Designing an antibody Fv against a transglycosylase from Lactobacillaceae

How does a binder hold a surface that is crowded with arginine, histidine and tryptophan, and has a single glutamate among them? The positive charges call for acids, the broad rings call for flat or greasy partners, and the exposed backbone calls for hydrogen bonds. The target is a transglycosylase from Lactobacillaceae, and the binder is an antibody Fv. All structures and effects here are computed from modelled interfaces; none has been measured.

Target: MSKFKIKIATLLLLFGFSFGTLTDVTANLMPETTTTAQASSKVSKSQAKKIAEINKNLSKKQKAAKKWIAKRESGYNYSARNGRCYGRYQLLKSYLHGDYSPANQERVANNYVSGRYGTWTKAKRFWQSHHWY

Starting Fv: VH: DVQLQESGPSLVKPSQTLSLTCSVTGDSSGFNAWSWIRKFPGNRLEYMGFVRFNGRTGYNPSLKSRISITRDTSKNQYYLDLNSVTTEDTATYYCANNGLEYWGQGTLVTVSA VL: DIVLTQSPATLSVTPGNSVSLSCRASQSIDDLLHWYQQKSHESPRLLIKYASERLSGIPSRFSGSGSGTDFTLSINSVETEDFGMYFCQQSKDSPWTFGGGTKLEIK

Backbone model:
């Protein structure tokens, strides 16, 4: 089990994001009603095709759980920054190995979840009982 | 192998701010969020809120704007501030990791004139 | 807020007998229900997570069952160290809430 996913609290205001990405260090995280998915960074047609291929073997339930986590971590924003965490899934920057593209974020997130939880629905269940994954 | 300990005053006057510290020692490397919980006389437990290692927080709406949970990661300390207390805030206060697997000993805070 | 109703409020039992404690949620919480024990002058102790997953080090006489709205904590052959308060807690929705507790006491 990875012992550290988020270690450094650097406060970056991330505009237009929901519960999963803080625009305010004191923000109440209870409401999930902020639906600023429109504020997420745009994805090129090339990247969208790569993302579809990366996620093709995830079931509908796994894709839904992945999306559920993305909303809470970043509001779906591939450019979200929070200290040492970056992007849609708020992975440690080091896990991305210098490739911050949306497709790589999707791939690395799948690998992280597979290695730590086995499935995205298990990762969601962990998040629900811990407020992190 | 992780230990949590609450510290702070045991007596607070009404209208003042209750301030508590949770000190975490031992191997805390597997934990990225910390909670505050209180137990009222009569055995009612209330989840107050949490702070993540990155500073993000979530609070029980019943505490409205009175609550603030902060942290100092360099000291491995997590802080509870509860403003404008009344006698109804008399309780034993606990800190815990966010999975609520490890709890401090608890500290009784009495709010009395 | 999701209300958790525990029954009975007090359960008197002779050591060696088995008991069941009930927790009912005001709406479905899937399996996101967790059980705690609190003995006198101690902090709460997590026994069961996700309705049925016993934590390491918890005696096998403790077991949990249920999903949705109805949950049960069972203690087979109660031992003297088992007396105290038992609480359920849900993690489905914010704020997390606890049940009112069941006091397990010696008959």
């Amino acid at each position: 089990m990875s012992k550290f996913k988020i270690k450094i609290a650097t406060l970056l205001l991330l505009f237009g994001f929901s519960f999963g990405t803080l625009t305010d260090v004191t923000a109440n995280l209870m409401p999930e009603t902020t639906t600023t998915a429109q504020a997420s960074s745009k994805v090129s047609k090339s990247q969208a095709k790569k993302i579809a291929e990366i996620n093709k073997n995830l079931s509908k339930k796994q894709k839904a759980a992945k999306k559920w986590i993305a909303k809470r971590e970043s509001g779906y924003n591939y450019s979200a920054r929070n200290g040492r965490c970056y992007g849609r899934y708020q992975l440690l920057k080091s896990y991305l190995h210098g490739d911050y593209s949306p497709a790589n974020q999707e791939r690395v997130a799948n690998n992280y979840v597979s290695g730590r939880y086995g499935t995205w629905t298990k990762a969601k269940r962990f998040w629900q009982s811990h407020h992190w994954y | 192998d992780v230990q949590l300990q609450e510290s702070g005053p045991s007596l607070v006057k009404p209208s003042q701010t209750l301030s508590l510290t949770c000190s975490v020692t031992g191997d805390s490397s597997g934990f990225n969020a910390w909670s505050w919980i209180r137990k009222f006389p009569g055995n009612r437990l209330e989840y107050m809120g949490f702070v993540r290692f990155n500073g993000r927080t979530g609070y029980n709406p019943s505490l409205k704007s009175r609550i603030s949970i902060t942290r100092d990661t360099s000291k491995n300390q997590y802080y509870l501030d509860l403003n404008s207390v009344t006698t109804e805030d008399t309780a034993t206060y606990y800190c815990a990791n966010n999975g609520l697997e490890y709890w401090g000993q608890g500290t009784l805070v009495t709010v009395s004139a | 807020d999701i209300v958790l109703t525990q029954s009975p409020a007090t359960l008197s039992v002779t050591p060696g007998n088995s008991v069941s404690l009930s927790c009912r949620a005001s709406q479905s919480i899937d399996d996101l229900l967790h059980w705690y024990q609190q003995k006198s002058h101690e902090s709460p102790r997590l026994l069961i997570k996700y309705a049925s997953e016993r934590l390491s080090g918890i005696p096998s006489r403790f077991s949990g069952s249920g999903s949705g709205t109805d949950f049960t904590l069972s203690i087979n052959s109660v031992e003297t160290e088992d007396f105290g308060m038992y609480f359920c807690q849900q993690s489905k929705d914010s704020p997390w809430t606890f049940g009112g507790g069941t006091k397990l006491e010696i008959k």

Numbers run sequentially along each chain as shown. Binder residues are marked VH or VL, and all others belong to the target. In the starting model, VH Arg52 forms a salt bridge with Glu73, VL Asp31 forms one with Arg125, and VH Asn98 hydrogen-bonds to His131. The starting Fv is the first parent sequence.

Trial 1 combines VH Asn32Arg + VH Phe50Ile. Asn32, in CDR-H1, rests against Trp132, and Phe50, in CDR-H2, lies against His131. Can a long cation and a smaller aliphatic chain take over? The pair is predicted to weaken binding greatly, so the parent sequence stays. The model gives no reliable placement for either new side chain, so contacts cannot explain the result. One possible reason is that Arg32 adds positive charge near a lysine-rich strand of the target.

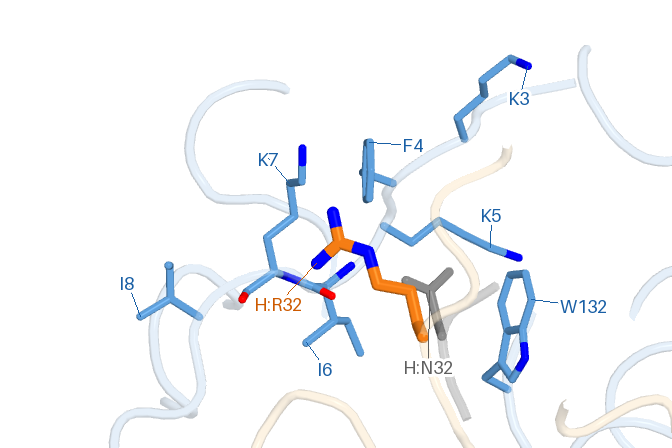
VH Asn32Arg laid onto the earlier design's pose, near target residues Lys3, Lys5, Lys7 and Trp132, with the old side chain gray, the new one orange and the target blue. In every panel, a dashed line is a polar contact in that particular model; the text follows the consensus of the predictions, so the two can differ.

Trial 2 makes one substitution, VL Ser94Glu, in CDR-L3, where the serine only grazes His131. Does a longer, acidic side chain find more to do? It is predicted to leave binding about unchanged, and the parent sequence stays. Glu94 now hydrogen-bonds to His131 and lies against it, but the pose shifts and VH Arg52 loses its packing against Trp132. The gain and the loss may simply offset each other.

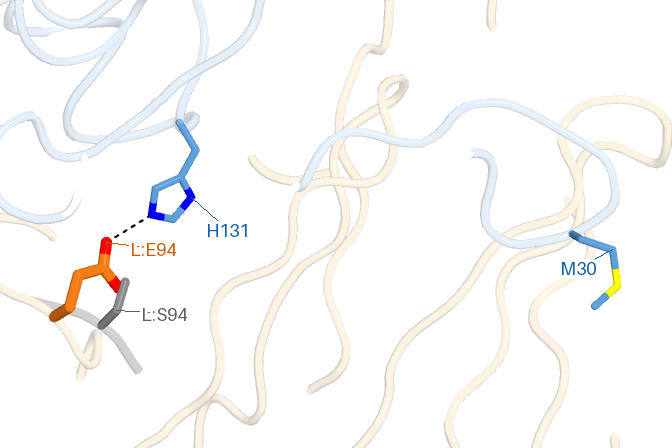
VL Ser94Glu with target residues Met30 and His131.

Trial 3 moves one position along CDR-L3 with VL Pro95Leu. The proline has no lasting contact with the target. Would a flexible, greasy side chain help? Predicted binding hardly changes, and the parent sequence is kept. Leu95 makes no lasting contact either. The shifted pose does bring VH Asn54 against Phe15 and VH Arg56 against Phe17, and the contacts do not show why these additions bring no benefit.

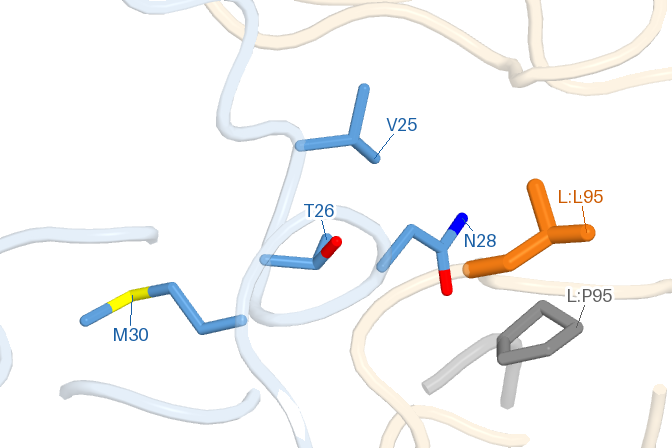
VL Pro95Leu with target residues Val25, Thr26, Asn28 and Met30.

Trial 4 combines VL Asp31Asn + VL Leu32Tyr in CDR-L1. Asp31 forms the salt bridge with Arg125, while Leu32 packs against Gln128. What happens when the charge goes and the neighbouring side chain grows? The pair is predicted to weaken binding severely, and the parent sequence stays. Neither new side chain is placed reliably. Asparagine has no charge with which to answer Arg125, which is a likely part of the cause, though the bulkier tyrosine may share the blame.

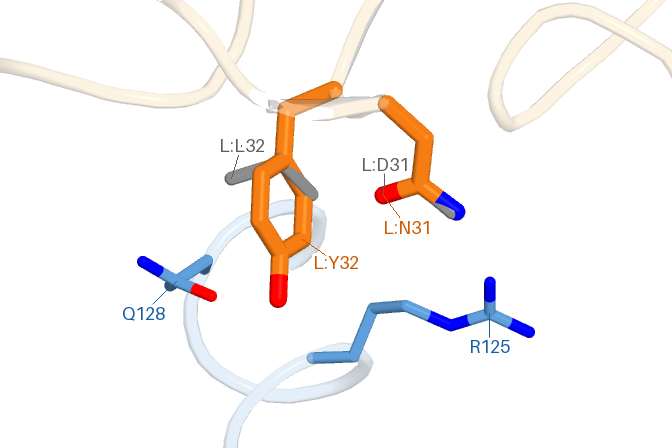
VL Asp31Asn and VL Leu32Tyr laid onto the earlier design's pose, with target residues Arg125 and Gln128.

Trial 5 combines VH Ala33Pro + VH Arg56Met. Ala33, in CDR-H1, lightly brushes His130 and Trp132. Arg56, in CDR-H2, pairs with Glu73 and hydrogen-bonds through its side chain to the backbone of Arg72. Can the interface do without that arginine? Binding is predicted to stay about level, and the parent sequence does not change. Pro33 packs against Trp132, while Met56 finds no stable partner. VL His34 and VL Ser91 gain hydrogen bonds to Ser129, but VL Tyr50 loses its own, and VH Asn32 and VH Arg52 both leave Trp132. The new contacts may make up for the lost ones.

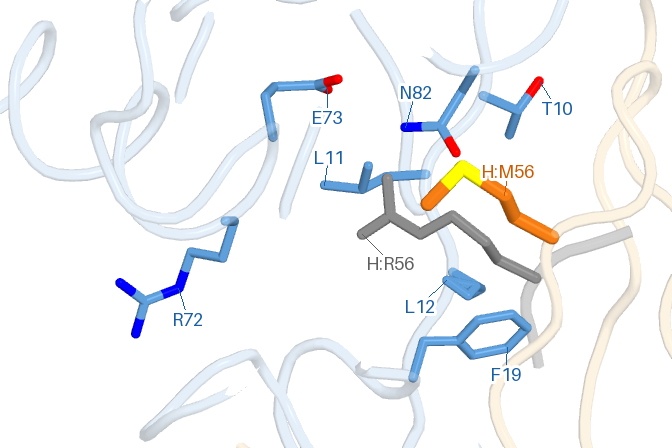
VH Arg56Met with target residues including Phe19, Arg72, Glu73 and Asn82.

Trial 6 combines VH Phe31Arg + VL Ser91Val. Phe31, in CDR-H1, just reaches Trp132, and Ser91, in CDR-L3, lightly meets Gln128 and Ser129. Is a cation welcome beside that tryptophan, and a greasy side chain beside those two polar residues? The pair is predicted to strengthen binding, and both substitutions enter the parent sequence. Arg31 hydrogen-bonds to Tyr112 and stacks its length against Trp132, while Val91 packs on Gln128 and Ser129. VH Phe53 also reaches Trp132, and VH Glu101 hydrogen-bonds to His130. Arginine can plausibly serve both a polar and an aromatic neighbour, but the pair does not show which substitution matters more.

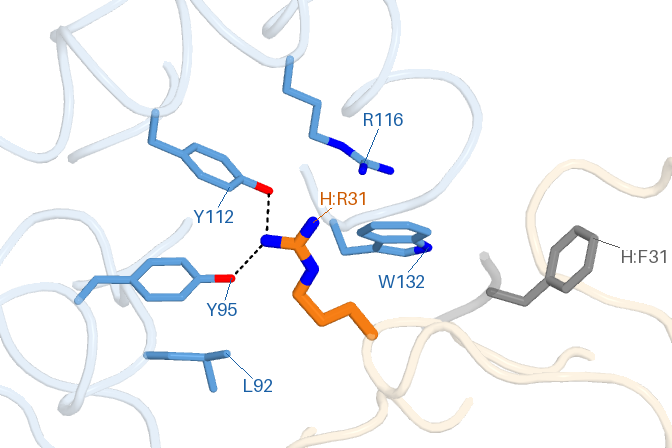
VH Phe31Arg, with the old binder laid onto the new pose, and target residues Leu92, Tyr95, Tyr112, Arg116 and Trp132.

Trial 7 combines VH Arg31Met + VH Phe50Asn. Arg31 has the Tyr112 and Trp132 contacts just described, and Phe50 now packs against Phe17 and His131. Can an uncharged chain and a small polar one replace them? This pair is predicted to weaken binding, so the parent sequence keeps Arg31 and Phe50. Met31 has no lasting contact, and Asn50 only skims His131. VH Asn98 loses its hydrogen bonds to His131 and to the backbone of His130, although it gains packing on Trp132, and VL Trp96 gains contacts with Gln128 and His130. Losing both a hydrogen-bonding cation and an aromatic ring probably costs more than these gains return.

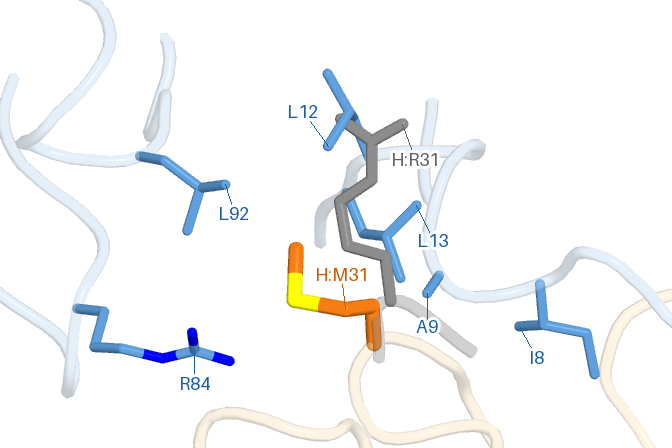
VH Arg31Met, with the old binder laid onto the new pose, and target residues including Ile8, Leu12, Arg84 and Leu92.

Trial 8 is the single substitution VL Val91Ile, at the CDR-L3 position that packs on Gln128 and Ser129. Does one more carbon matter? It is predicted to strengthen binding, and Ile91 joins the parent sequence. The contacts do not readily explain this: Ile91 keeps Ser129 but not Gln128, and VL Glu53 loses a salt bridge with Arg125. Extra buried greasy surface is a reasonable guess.

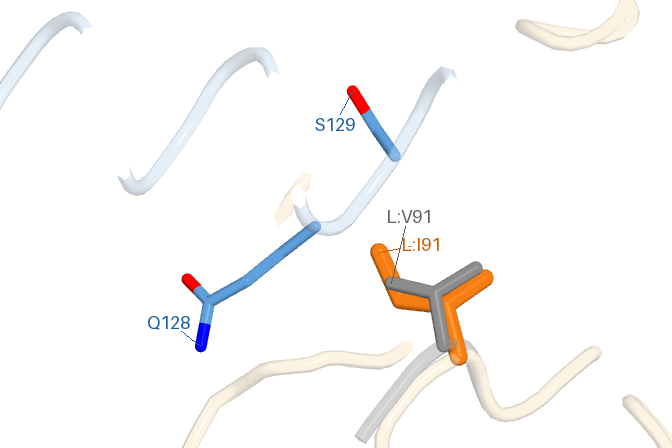
VL Val91Ile with target residues Gln128 and Ser129.

Trial 9 combines VH Arg31Phe + VL Glu53Arg. Arg31 now also hydrogen-bonds through its side chain to the backbone of Tyr133, whereas Glu53, in CDR-L2, has no stable partner. What follows from removing one cation and adding another elsewhere? The pair is predicted to weaken binding severely, and the parent sequence stands. Phe31 touches nothing lastingly, and Arg53 sits close to Arg125, where like charges should repel. VL Tyr50 loses its packing on Ser129, while VH Tyr47 gains His131 and VL Ile91 gains Gln128. Either substitution could be responsible.

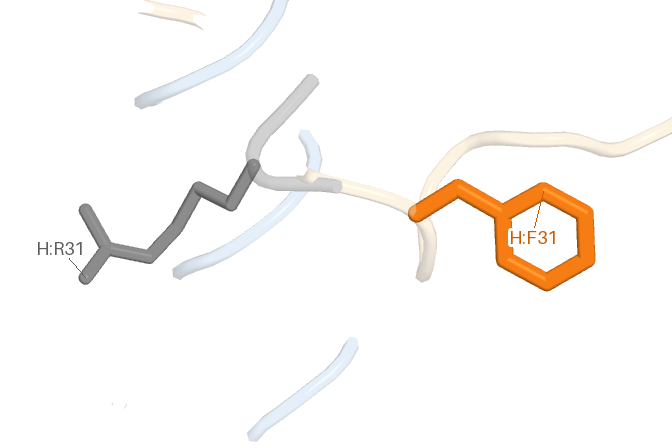
VH Arg31Phe, with the old binder laid onto the new pose and no target residue close enough to be drawn.

Trial 10 combines VL His34Tyr + VL Ser94Asp + VL Pro95Leu. His34, in CDR-L1, lightly meets Ser129; Ser94 and Pro95 have no lasting contacts. Can a short acid find a partner here? The trio is predicted to strengthen binding, and all three substitutions are carried forward. Asp94 forms a salt bridge with Arg72, packs on Trp127 and hydrogen-bonds through its backbone to His131. Tyr34 still only skims Ser129, and Leu95 grazes Lys5. VH Gly99 gains a backbone-to-backbone hydrogen bond with Ser129, though VH Glu101 loses its bond to His130. Opposite charge at Arg72 is a likely contributor, but the three are not separated.

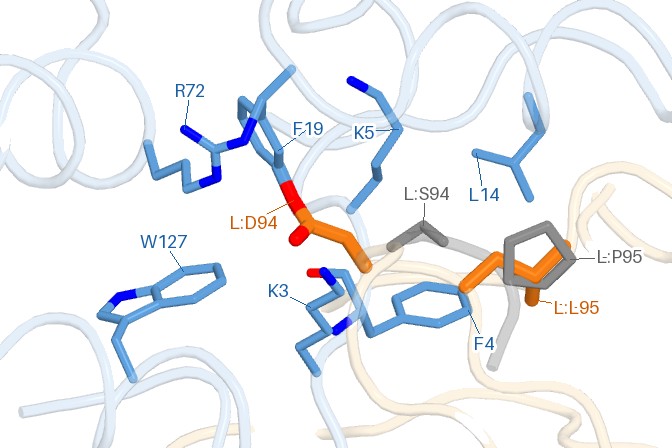
VL Ser94Asp and VL Pro95Leu, with the old binder laid onto the new pose, and target residues including Lys5, Phe19, Arg72 and Trp127.

Trial 11 returns to CDR-H1 with VH Ala33Pro alone; Ala33 still makes only light contact with His130 and Trp132. Is the added packing worth having? The substitution is predicted to weaken binding, and Ala33 remains in the parent sequence. Pro33 does pack on Trp132, but VH Arg31 loses its hydrogen bonds to Tyr112 and the backbone of Tyr133. Proline's rigidity may disturb the loop that positions Arg31.

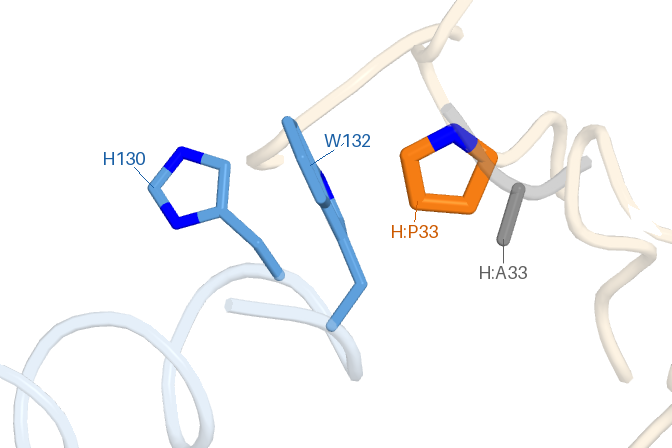
VH Ala33Pro with target residues His130 and Trp132.

Trial 12 makes the single substitution VL Asp94Ile, exchanging the acid that pairs with Arg72 for a greasy side chain. How much does the charge matter? Predicted binding stays about the same, and the parent sequence keeps Asp94. Ile94 gives up the salt bridge but still packs on Trp127, and its backbone still hydrogen-bonds to His131. Its greasy contact with the tryptophan may compensate for the missing charge.

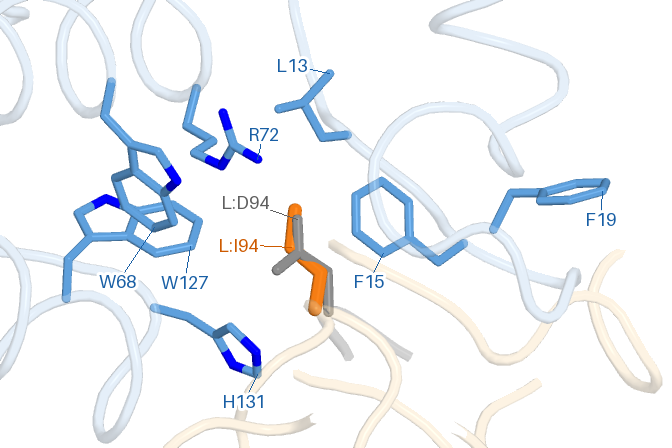
VL Asp94Ile with target residues including Trp68, Arg72, Trp127 and His131.

Trial 13 combines VH Ala33Pro + VL Asp94Glu. Ala33 has its usual light contacts, and Asp94 its salt bridge with Arg72. Does a longer acid serve as well, with proline in the other chain? The pair is predicted to weaken binding severely, and the parent sequence holds. Glu94 keeps the salt bridge, the Trp127 packing and the backbone bond to His131. Pro33 packs on Trp132, but VH Arg31 loses both Tyr112 and Trp132. Proline, already unfavourable alone, is a likely contributor; the share due to glutamate is unknown.

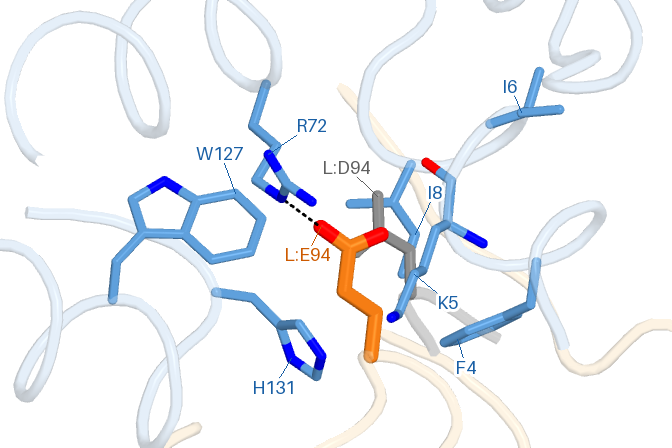
VL Asp94Glu with target residues including Lys5, Arg72, Trp127 and His131.

Trial 14 combines VL Ile91Val + VL Asp94Ser. Ile91 packs on Gln128 and Ser129, and Asp94 holds Arg72 and Trp127. Can two smaller side chains keep hold? They are predicted to weaken binding, and the parent sequence is unchanged. Val91 keeps only Ser129. Ser94 hydrogen-bonds through its side chain to the backbone of Ala27 and keeps the backbone bond to His131, but loses Arg72 and Trp127. VL Tyr34 gains a hydrogen bond to Ser129. Reduced reach and greasy surface probably matter, with the two effects inseparable.

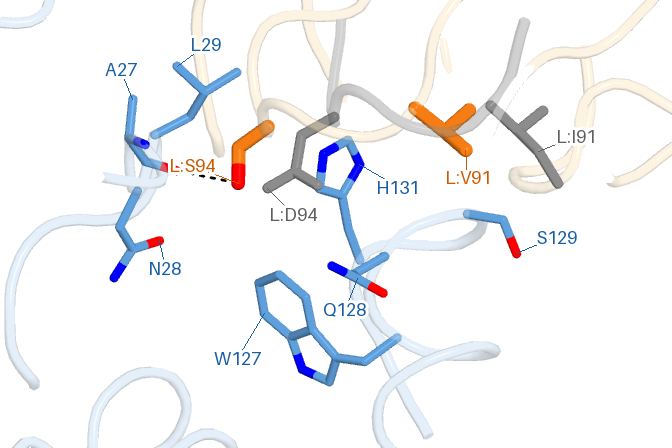
VL Ile91Val and VL Asp94Ser with target residues including Ala27, Trp127, Gln128, Ser129 and His131.

The best design overall is the parent sequence set in trial 10. It carries VH Phe31Arg and VL His34Tyr, Ser91Ile, Ser94Asp and Pro95Leu, and is predicted to bind far more strongly than the starting Fv.

Final Fv: VH: DVQLQESGPSLVKPSQTLSLTCSVTGDSSGRNAWSWIRKFPGNRLEYMGFVRFNGRTGYNPSLKSRISITRDTSKNQYYLDLNSVTTEDTATYYCANNGLEYWGQGTLVTVSA VL: DIVLTQSPATLSVTPGNSVSLSCRASQSIDDLLYWYQQKSHESPRLLIKYASERLSGIPSRFSGSGSGTDFTLSINSVETEDFGMYFCQQIKDDLWTFGGGTKLEIK

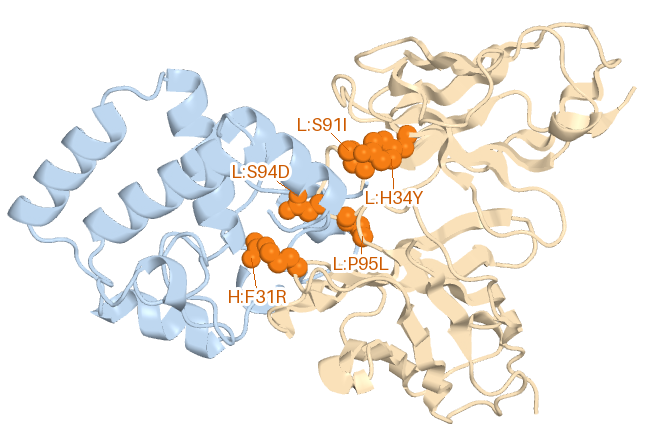
The whole final complex, with the target pale blue, the binder pale orange and the side chains that differ from the start as orange spheres.

What does this target want from a binder? The predictions favor arginine at VH 31, where it can meet Tyr112, Trp132 and the backbone of Tyr133; phenylalanine and methionine fare worse there, though always alongside another substitution. They favor small, unconstrained Ala33 beside it, since proline alone is costly once Arg31 is in place. An aromatic at VH 50 suits His131, and both replacements tried there sit in losing pairs.

On VL, isoleucine at 91 is favored over valine in a direct comparison. Position 94 wants a side chain that reaches Trp127: aspartate adds a salt bridge with Arg72, yet isoleucine does about as well, so the charge is not essential. Asp31 and Leu32 are best kept, facing Arg125 and Gln128, though they were only changed together. The things to avoid are added positive charge near Arg125 and, more tentatively, at VH 32. The benefits of Tyr34 and Leu95 remain unproven, since Leu95 alone changed little in the starting Fv and Tyr34 was never tried alone.